The starting design is a 115-residue nanobody that lies across the strands of a bacterial MaoC-like domain-containing protein and reaches a neighbouring helix. All structures and binding effects described here come from computation, not from experiment.

Target sequence: MNIYKFEELSVGLKKSFEIKITETMMSDFCKLSSDINPLHTSEDYAKQAGFQSRVVYGQLVASFYSTLVGVHLPGKYAILQGIDTKFNKPVFVGDTLCIEGEISFKHDNFKLIEIKAKIRNQEKKKVSGAKITVGLLG

Starting nanobody: QVQLQESGGGLVQAGGSLRLSCAVSGIAASSANIYWYRQAPGKQRELVAIILSTGILKYADSAKGRFTISRDNTKNTVYLQMDNLKPEDTAVYYCNARKFYDEYWGQGTQVTVSS

Computed backbone of the complex, before any changes:
């Protein structure tokens, strides 16, 4: 877990991490969210709808923006105050995602940063992007 | 095409009030973080007030207690109510919108506070 103080942050600072999407993550997210939609739970339904396999929940993919902010950039002192997210491509179980964030805006008097974030799959294709507004406690 | 247009500036005596408007077109004002900046001659542009898309409000120390930012979603407009104006508030006031990867600026409105 990173522990950036506000004054240690600068525009252009980047952090990234990788995560592999597992079957356990799918089942845990289904239980957590109660989202039983067959697009996420039925191979046959997803394939009939034209997808390669069951589609990973967009909100499960987006949950890693919370990891980006709360663990990596800025880490401990982060307060997530807003997020604007788009989903560009489907994600499937077994995909390896790279979540990258870069500070695109910093306002010293308000202890506020904005992070331009993106998620790419193992083929380097963008599957999601976000703008994340983060306040800092420390 | 996203456009921001400021209005409501003018000349006012110290102690007076003005309400600035930032009319937003092309996007919903509620879908963006909206910033009021000001720039006095020979000075760096400074942030005065923020309304986040979530509705969170933030103010610079020089504005607290005197300025109020608000949003009217039916008019797609963000306001800056400025009370108890001082000559040091004299500046061009700009609204700025940030949504996703994009940033938009208005052309600014002049506020002049006479002593």
């Amino acid at each position: 877990m990173n522990i950036y103080k506000f004054e240690e942050l600068s525009v252009g600072l980047k952090k990234s991490f990788e995560i592999k999407i597992t079957e356990t993550m799918m089942s845990d997210f289904c239980k957590l969210s109660s989202d039983i939609n067959p697009l996420h739970t039925s191979e046959d339904y997803a394939k009939q709808a034209g997808f390669q396999s069951r589609v990973v929940y967009g909100q499960l993919v987006a949950s890693f923006y919370s990891t980006l902010v709360g663990v990596h950039l800025p880490g401990k002192y982060a307060i997530l105050q807003g997020i604007d997210t788009k989903f560009n491509k489907p994600v499937f179980v077994g995909d390896t995602l790279c979540i990258e964030g870069e500070i695109s805006f910093k306002h010293d008097n308000f202890k506020l940063i904005e992070i331009k974030a993106k998620i790419r799959n193992q083929e380097k294709k963008k599957v999601s992007g976000a703008k994340i507004t983060v306040g800092l406690l420390g | 095409q996203v456009q921001l247009q400021e209005s409501g500036g003018g000349l006012v005596q110290a102690g007076g009030s003005l309400r600035l408007s930032c009319a937003v077109s092309g996007i919903a004002a509620s879908s963006a973080n909206i910033y009021w900046y000001r720039q006095a001659p020979g000075k760096q542009r400074e942030l005065v007030a923020i309304i986040l898309s979530t509705g969170i409000l933030k103010y610079a120390d020089s504005a607290k207690g005197r300025f109020t930012i608000s949003r009217d979603n039916t008019k797609n407009t963000v306001y800056l109510q400025m009370d108890n104006l001082k000559p040091e508030d004299t500046a061009v006031y700009y609204c700025n919108a940030r949504k996703f990867y994009d940033e938009y600026w208005g052309q600014g409105t002049q506020v002049t506070v006479s002593s």

Residues are numbered sequentially along each chain, not by an antibody scheme. In CDR1, Asn33 and Tyr35 form hydrogen bonds with the target's Thr133 and Glu114, respectively. In CDR2, Leu52 rests on target Thr133, while Thr54, Ile56 and Lys58 gather around target Gln81. The nanobody's Leu47, Ile50, Lys58 and Ala60 surround Phe110 on the target helix. In CDR3, Arg98 forms a salt bridge with target Glu114, Phe100 covers target Asp84, Lys86, Gly129 and Ala130, and Tyr101 lies along target Lys116. Each trial makes replacements in the parent, the best nanobody so far, and only a variant that improves on it is carried forward.

The first trial puts threonine in place of Ser31, phenylalanine in place of Tyr35 and valine in place of Ile56, and is expected to reduce affinity. It removes the hydroxyl that bonds to target Glu114 and shortens a side chain resting on target Gln81. The variant cannot be placed reliably on the target, and no single replacement can be blamed.

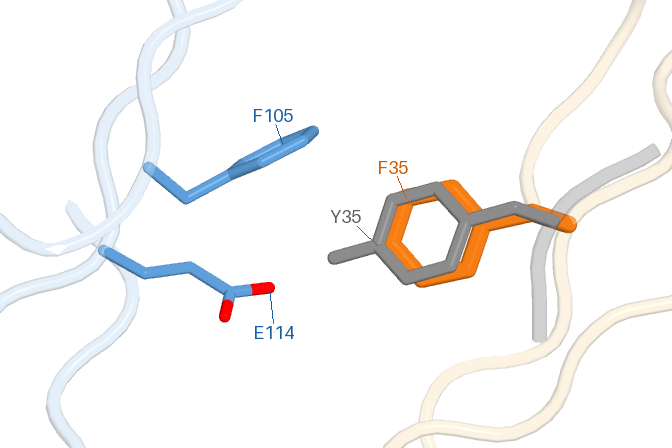
Phenylalanine in place of Tyr35 near target Phe105 and Glu114, with the old side chain gray, the new one orange and target residues blue. Here and below, any dashes link polar atoms that lie close in one sampled model; a bond that most other predictions lack is treated as absent in the text.

With aspartate in place of Ser31 and tryptophan in place of Phe100, the second variant is predicted to bind more weakly. Its position on the target is uncertain. The larger ring may not fit over target Gly129 and Ala130, or the new carboxylate may be repelled by target Asp84, which the serine only grazes.

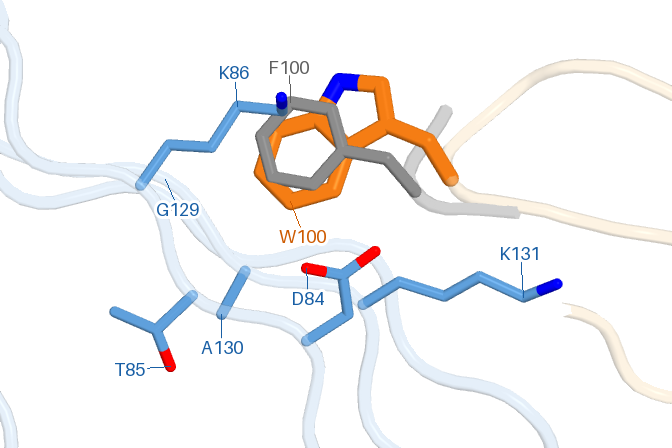
Tryptophan in place of Phe100, with target Asp84, Lys86, Gly129 and Ala130.

The third trial, with alanine in place of Thr54, isoleucine in place of Leu57 and aspartate in place of Glu103, is expected to reduce affinity. No dependable complex emerges. Of the replaced residues, only Thr54 steadily touches the target, through a hydrogen bond to the backbone of Gln81 that an alanine side chain cannot make. That loss is a plausible cause.

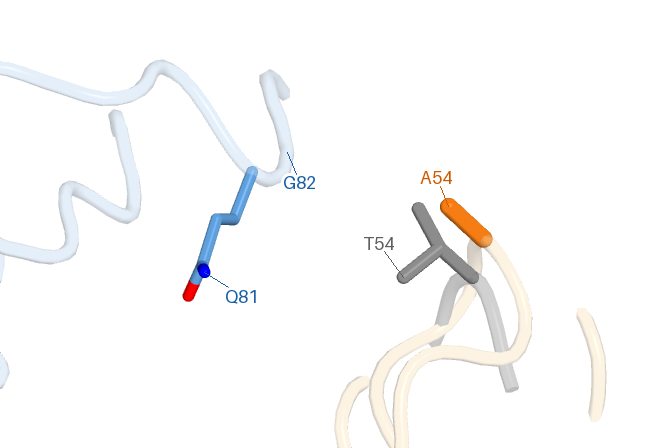
Alanine in place of Thr54, beside target Gln81 and Gly82.

Asparagine in place of Arg98 and phenylalanine in place of Tyr101 give a fourth variant that is predicted to bind more weakly, with no well-defined binding mode. Asparagine lacks the charge for the salt bridge to target Glu114, and phenylalanine lacks the hydroxyl for bonding to target Lys126 and the Ala117 backbone. Either loss could matter.

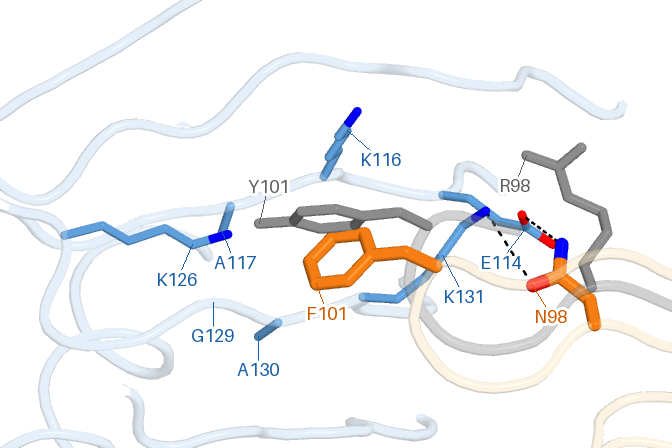
Asparagine in place of Arg98 and phenylalanine in place of Tyr101, with target Glu114, Lys116, Ala117 and Lys126.

In the fifth trial, asparagine in place of Leu52 is expected to reduce affinity. The leucine lies against target Thr133, and a polar amide of similar size leaves the nanobody without a reliable fit. This suggests that the spot calls for a nonpolar surface.

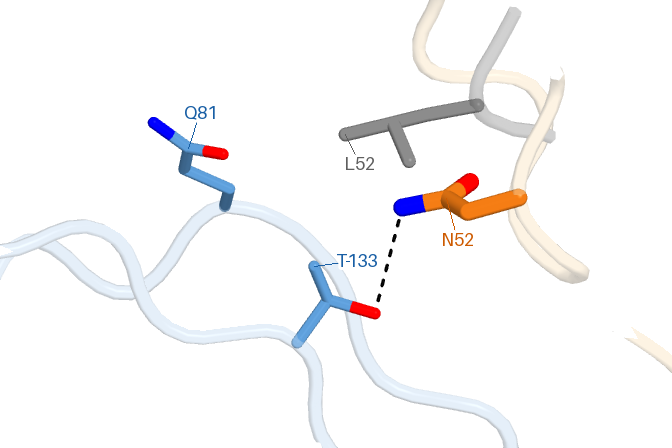
Asparagine in place of Leu52, near target Gln81 and Thr133.

The sixth trial combines lysine in place of Ser31, phenylalanine in place of Tyr35 and glutamine in place of Glu103, and is expected to enhance affinity. Binder position 35 trades its hydrogen bond to target Glu114 for aromatic contact with target Phe105. The new Lys31 only brushes target Asp84 and the new Gln103 makes no lasting contact, but the binder's unchanged Lys99 gains a salt bridge to that aspartate. Since the phenylalanine also appears in the first trial, its companions evidently matter, and the credit cannot be divided here. This variant becomes the parent.

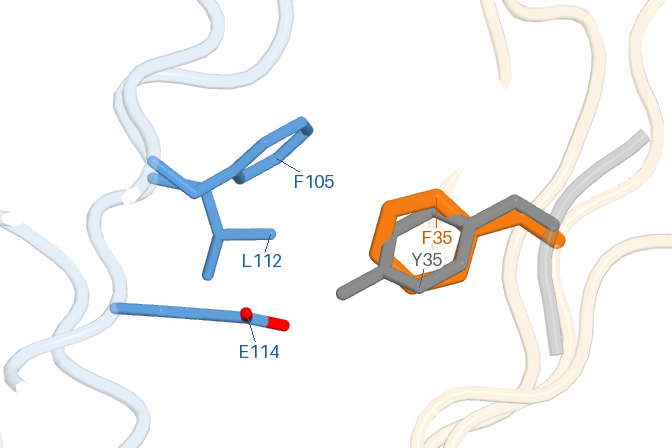
Phenylalanine in place of Tyr35, with target Phe105, Leu112 and Glu114.

Carrying serine in place of Lys31, serine in place of Thr54 and tyrosine in place of Lys58, the seventh variant is predicted to bind far more weakly. The parent's flexible Lys58 bonds to target Gln81 while lying against target Phe110, a double role that a rigid ring may be unable to fill. With no trustworthy arrangement for the variant, the serines remain suspects too.

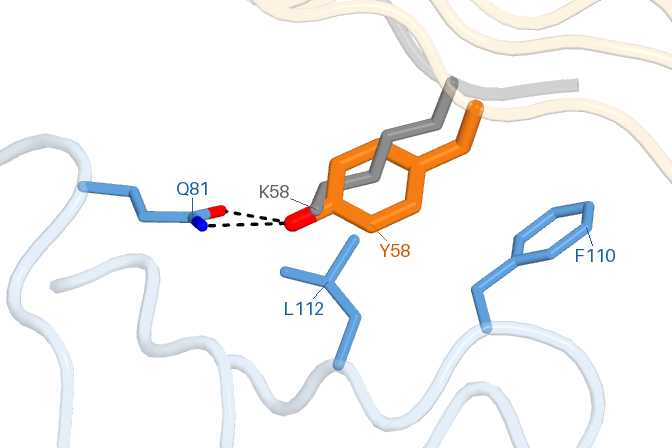
Tyrosine in place of Lys58, among target Gln81, Phe110 and Leu112.

The eighth trial introduces histidine in place of Asn33, leucine in place of Lys58 and methionine in place of Arg98, and is expected to reduce affinity sharply. The original side chains make polar links to target Thr133, Gln81 and Glu114, respectively. Leucine and methionine cannot reproduce theirs, and histidine has a different shape, which together may explain why no clear placement is found.

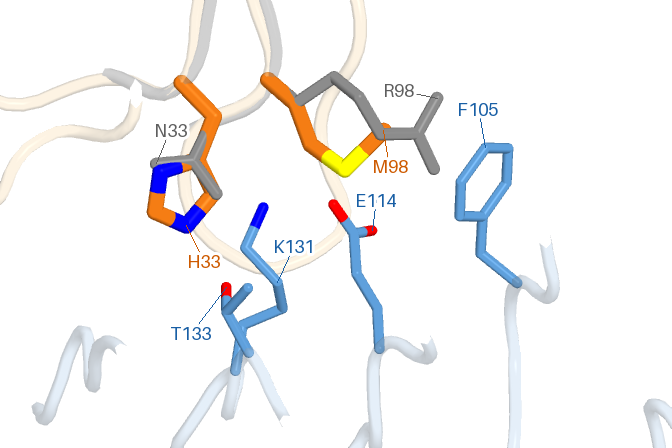
Histidine in place of Asn33 and methionine in place of Arg98, overlaid on the parent's pose, with target Phe105, Glu114, Lys131 and Thr133.

Phenylalanine in place of Tyr101, alone in the ninth trial, is expected to reduce affinity greatly. The tyrosine lies along target Lys116 and bonds to the backbone of target Ala117. Removing just its hydroxyl leaves the complex poorly defined, suggesting that this bond helps anchor CDR3.

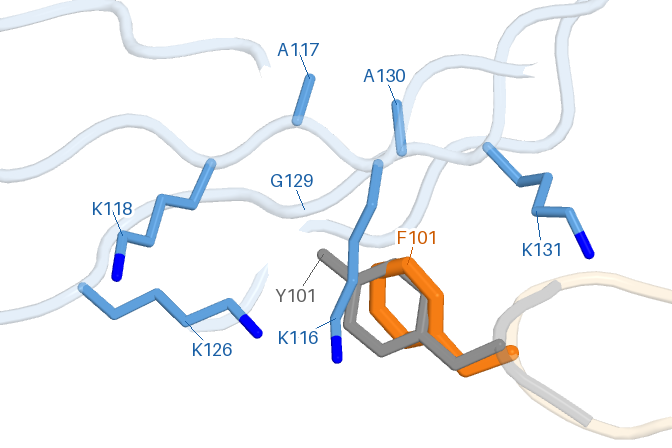
Phenylalanine in place of Tyr101, near target Lys116, Ala117 and Lys126.

The tenth variant has glutamine in place of Leu52, valine in place of Tyr59 and glutamine in place of Tyr101, and is predicted to bind much more weakly. It finds no convincing orientation. The parent's Tyr59 only skims target Phe110, so likelier causes are the added polarity beside target Thr133 and the missing ring along target Lys116.

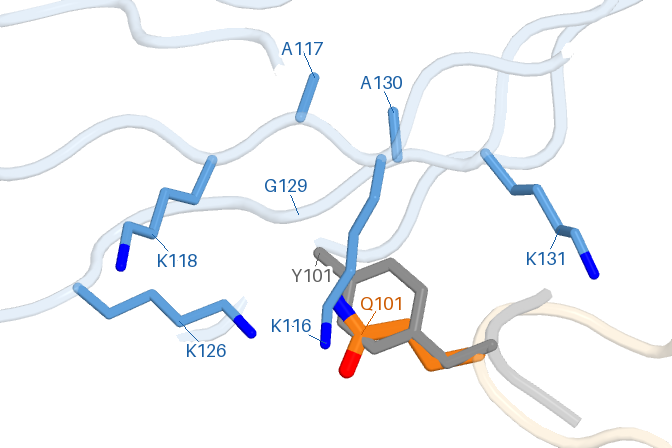
Glutamine in place of Tyr101, with target Lys116, Ala117 and Ala130.

In the eleventh trial, leucine in place of Ile50 and serine in place of Tyr101 are expected to reduce affinity severely. Serine keeps a hydroxyl but is probably too short to reach the backbone of target Ala117, while leucine alters the shape presented to target Phe110. The modelled complex is too uncertain to confirm either effect.

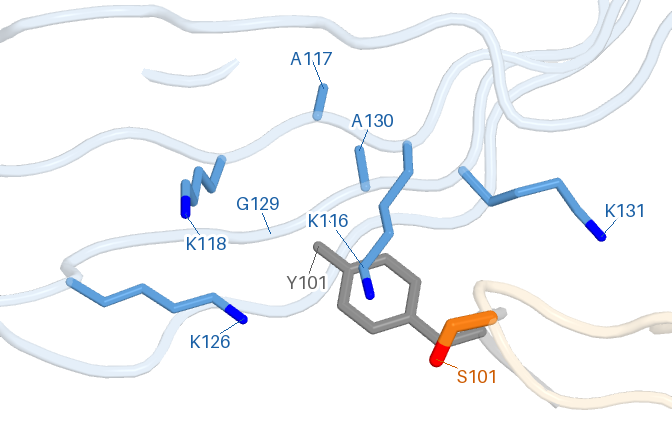
Serine in place of Tyr101, overlaid on the parent's pose, with target Lys116 and Ala117.

With aspartate in place of Asn33 and tyrosine in place of Phe35, the twelfth variant is predicted to bind more tightly. The aspartate keeps the hydrogen bond to target Thr133 and adds a salt bridge to target Lys131, although it sits near the like charge of target Glu114. The tyrosine leaves target Phe105 to touch His107 and bond to Glu114. Elsewhere, the binder's Lys58 and Tyr101 pick up contact with target Leu112 and Ala130, respectively. Both replacements pass into the new parent, their separate effects unresolved by this trial.

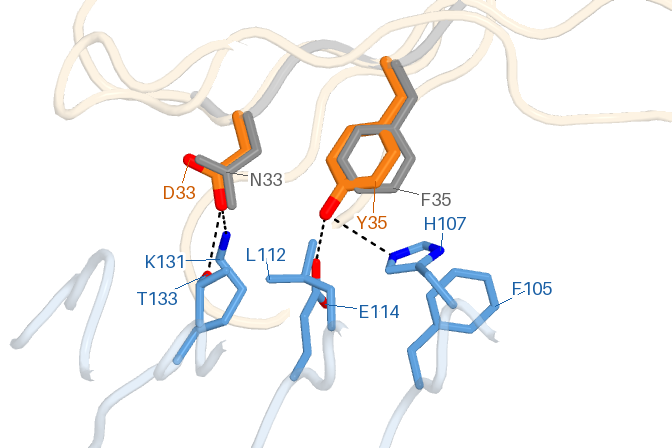
Aspartate in place of Asn33 and tyrosine in place of Phe35, with target Phe105, His107, Glu114, Lys131 and Thr133.

The thirteenth trial sets isoleucine in place of Ala28, asparagine in place of Asp33 and glutamate in place of Thr54, and is expected to reduce affinity greatly. The salt bridge to target Lys131 disappears, and binder position 54 shifts from the backbone of target Gln81 to that of Ile83, touching Gly82 between them. The new isoleucine makes no steady contact. The lost charge pair is a reasonable explanation, though the glutamate may contribute.

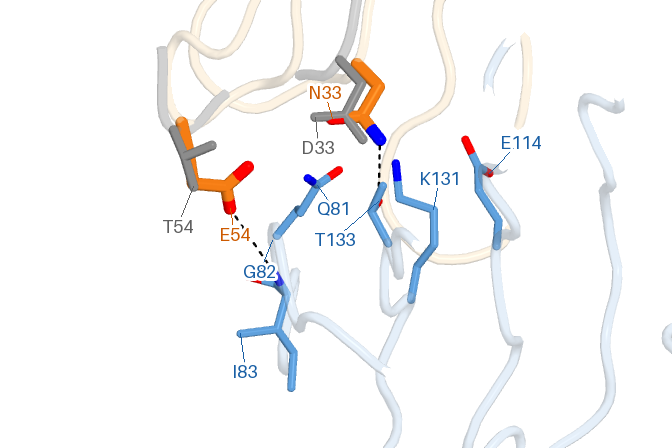
Asparagine in place of Asp33 and glutamate in place of Thr54, with target Gln81, Gly82, Ile83, Lys131 and Thr133.

Phenylalanine in place of Tyr35, alone in the fourteenth trial, is expected to enhance affinity. The ring gives up target His107 and the bond to Glu114 and settles against target Phe105, while the binder's Lys58 loses touch with target Leu112. In this background, aromatic packing seems worth more than the hydrogen bond, perhaps because burying a hydroxyl costs it its water partners. The variant becomes the parent. It differs from the sixth variant only by Asp33, so that aspartate is also predicted to help in its own right.

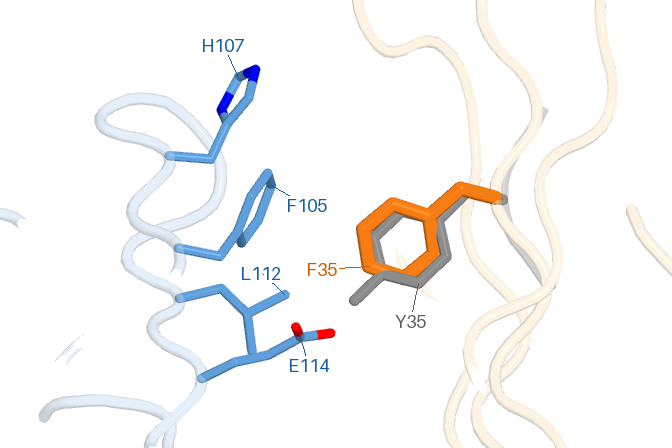
Phenylalanine in place of Tyr35, among target Phe105, His107, Leu112 and Glu114.

The fifteenth variant, with arginine in place of Lys58, tyrosine in place of Phe100 and phenylalanine in place of Tyr101, is predicted to bind far more weakly. The arginine and tyrosine keep their predecessors' contacts, and the arginine adds a bond to the backbone of target Phe110. However, the new Phe101 cannot bond to target Ala117, and the binder's Arg98 loses its backbone bond to target Lys131. The ninth trial points to the missing hydroxyl as a likely contributor.

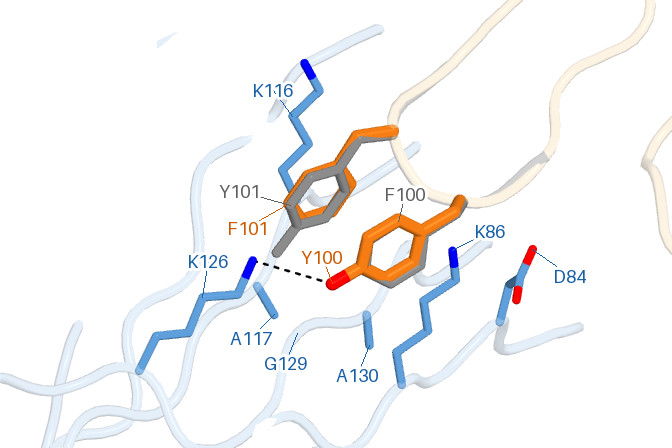
Tyrosine in place of Phe100 and phenylalanine in place of Tyr101, with target Asp84, Lys86, Lys116 and Ala117.

In the sixteenth trial, valine in place of Ile50, serine in place of Lys99 and histidine in place of Tyr101 are expected to reduce affinity sharply. Valine still meets target Phe110, but serine forfeits the salt bridge to target Asp84, and histidine hardly reaches target Lys116 and makes no bond to Ala117. The binder's Arg98 also loses some contact, suggesting a general loosening of CDR3.

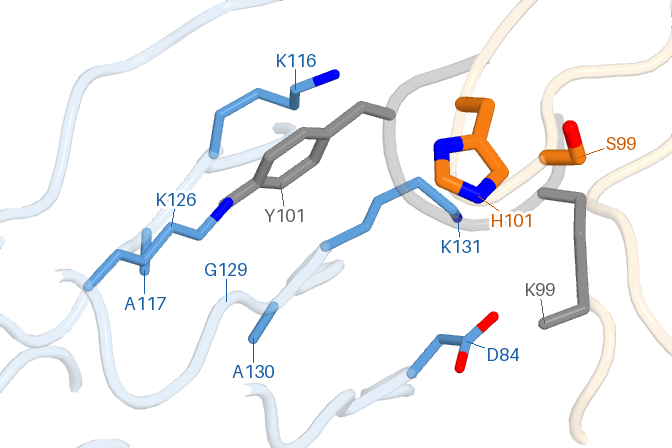
Serine in place of Lys99 and histidine in place of Tyr101, with target Asp84, Lys116, Ala117 and Lys131.

With arginine in place of Leu52, the seventeenth variant is predicted to bind much more weakly. A long, charged side chain replaces the compact hydrocarbon against target Thr133, and no credible complex results. As with asparagine, polarity seems poorly tolerated here, and bulk may add to the penalty.

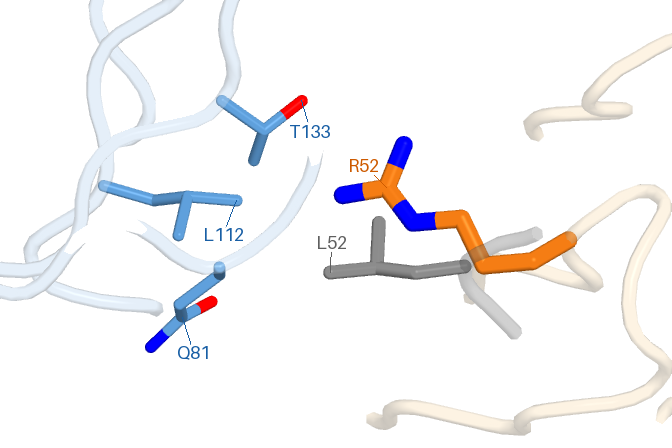
Arginine in place of Leu52, near target Gln81, Leu112 and Thr133.

The eighteenth trial puts asparagine in place of Asp33 and alanine in place of Thr54, and is expected to reduce affinity greatly. The bond to target Thr133 survives, but the salt bridge to target Lys131 and the bond to the backbone of target Gln81 are lost. New contacts from the binder's Leu52 and Phe100 apparently do not compensate.

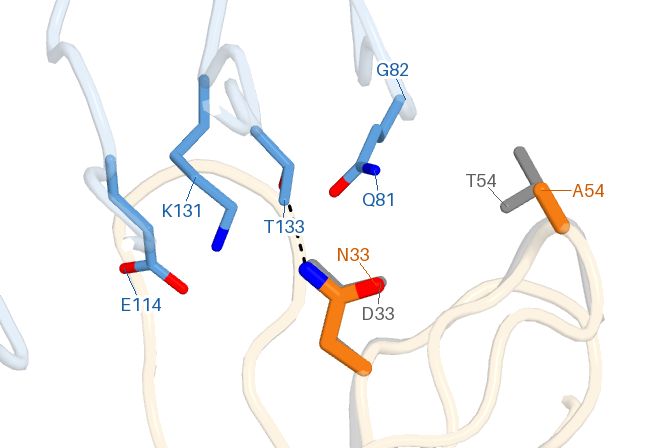
Asparagine in place of Asp33 and alanine in place of Thr54, with target Gln81, Lys131 and Thr133.

The best design overall is the fourteenth variant, which has a confidently modelled interface and is predicted to bind far more tightly than the starting nanobody. It carries lysine in place of Ser31, aspartate in place of Asn33, phenylalanine in place of Tyr35 and glutamine in place of Glu103.

Final nanobody: QVQLQESGGGLVQAGGSLRLSCAVSGIAASKADIFWYRQAPGKQRELVAIILSTGILKYADSAKGRFTISRDNTKNTVYLQMDNLKPEDTAVYYCNARKFYDQYWGQGTQVTVSS

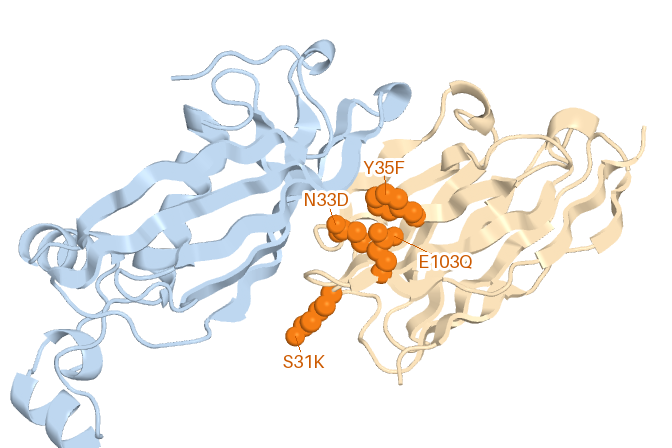
The final complex, with the target pale blue, the nanobody pale orange and side chains that differ from the start as orange spheres.

Against this target, the predictions most clearly favor an aspartate at binder position 33 to pair with target Lys131, a phenylalanine at 35 against target Phe105, a nonpolar leucine at 52 on target Thr133, and a tyrosine at 101 whose ring and hydroxyl engage target Lys116 and Ala117. On the less direct evidence of combined replacements, they favor keeping the binder's Thr54 and Lys58 as hydrogen-bond partners for target Gln81, its Arg98 and Lys99 as positive charges opposite target Glu114 and Asp84, its Phe100 as a ring over the strands, and its Ile50 as nonpolar cover for target Phe110. The contacts do not establish a role for the binder's Lys31 or Gln103. The predictions argue against polar or charged side chains at binder position 52, against giving up the tyrosine at 101, even for another aromatic residue, and against neutralizing the side chains that form salt bridges.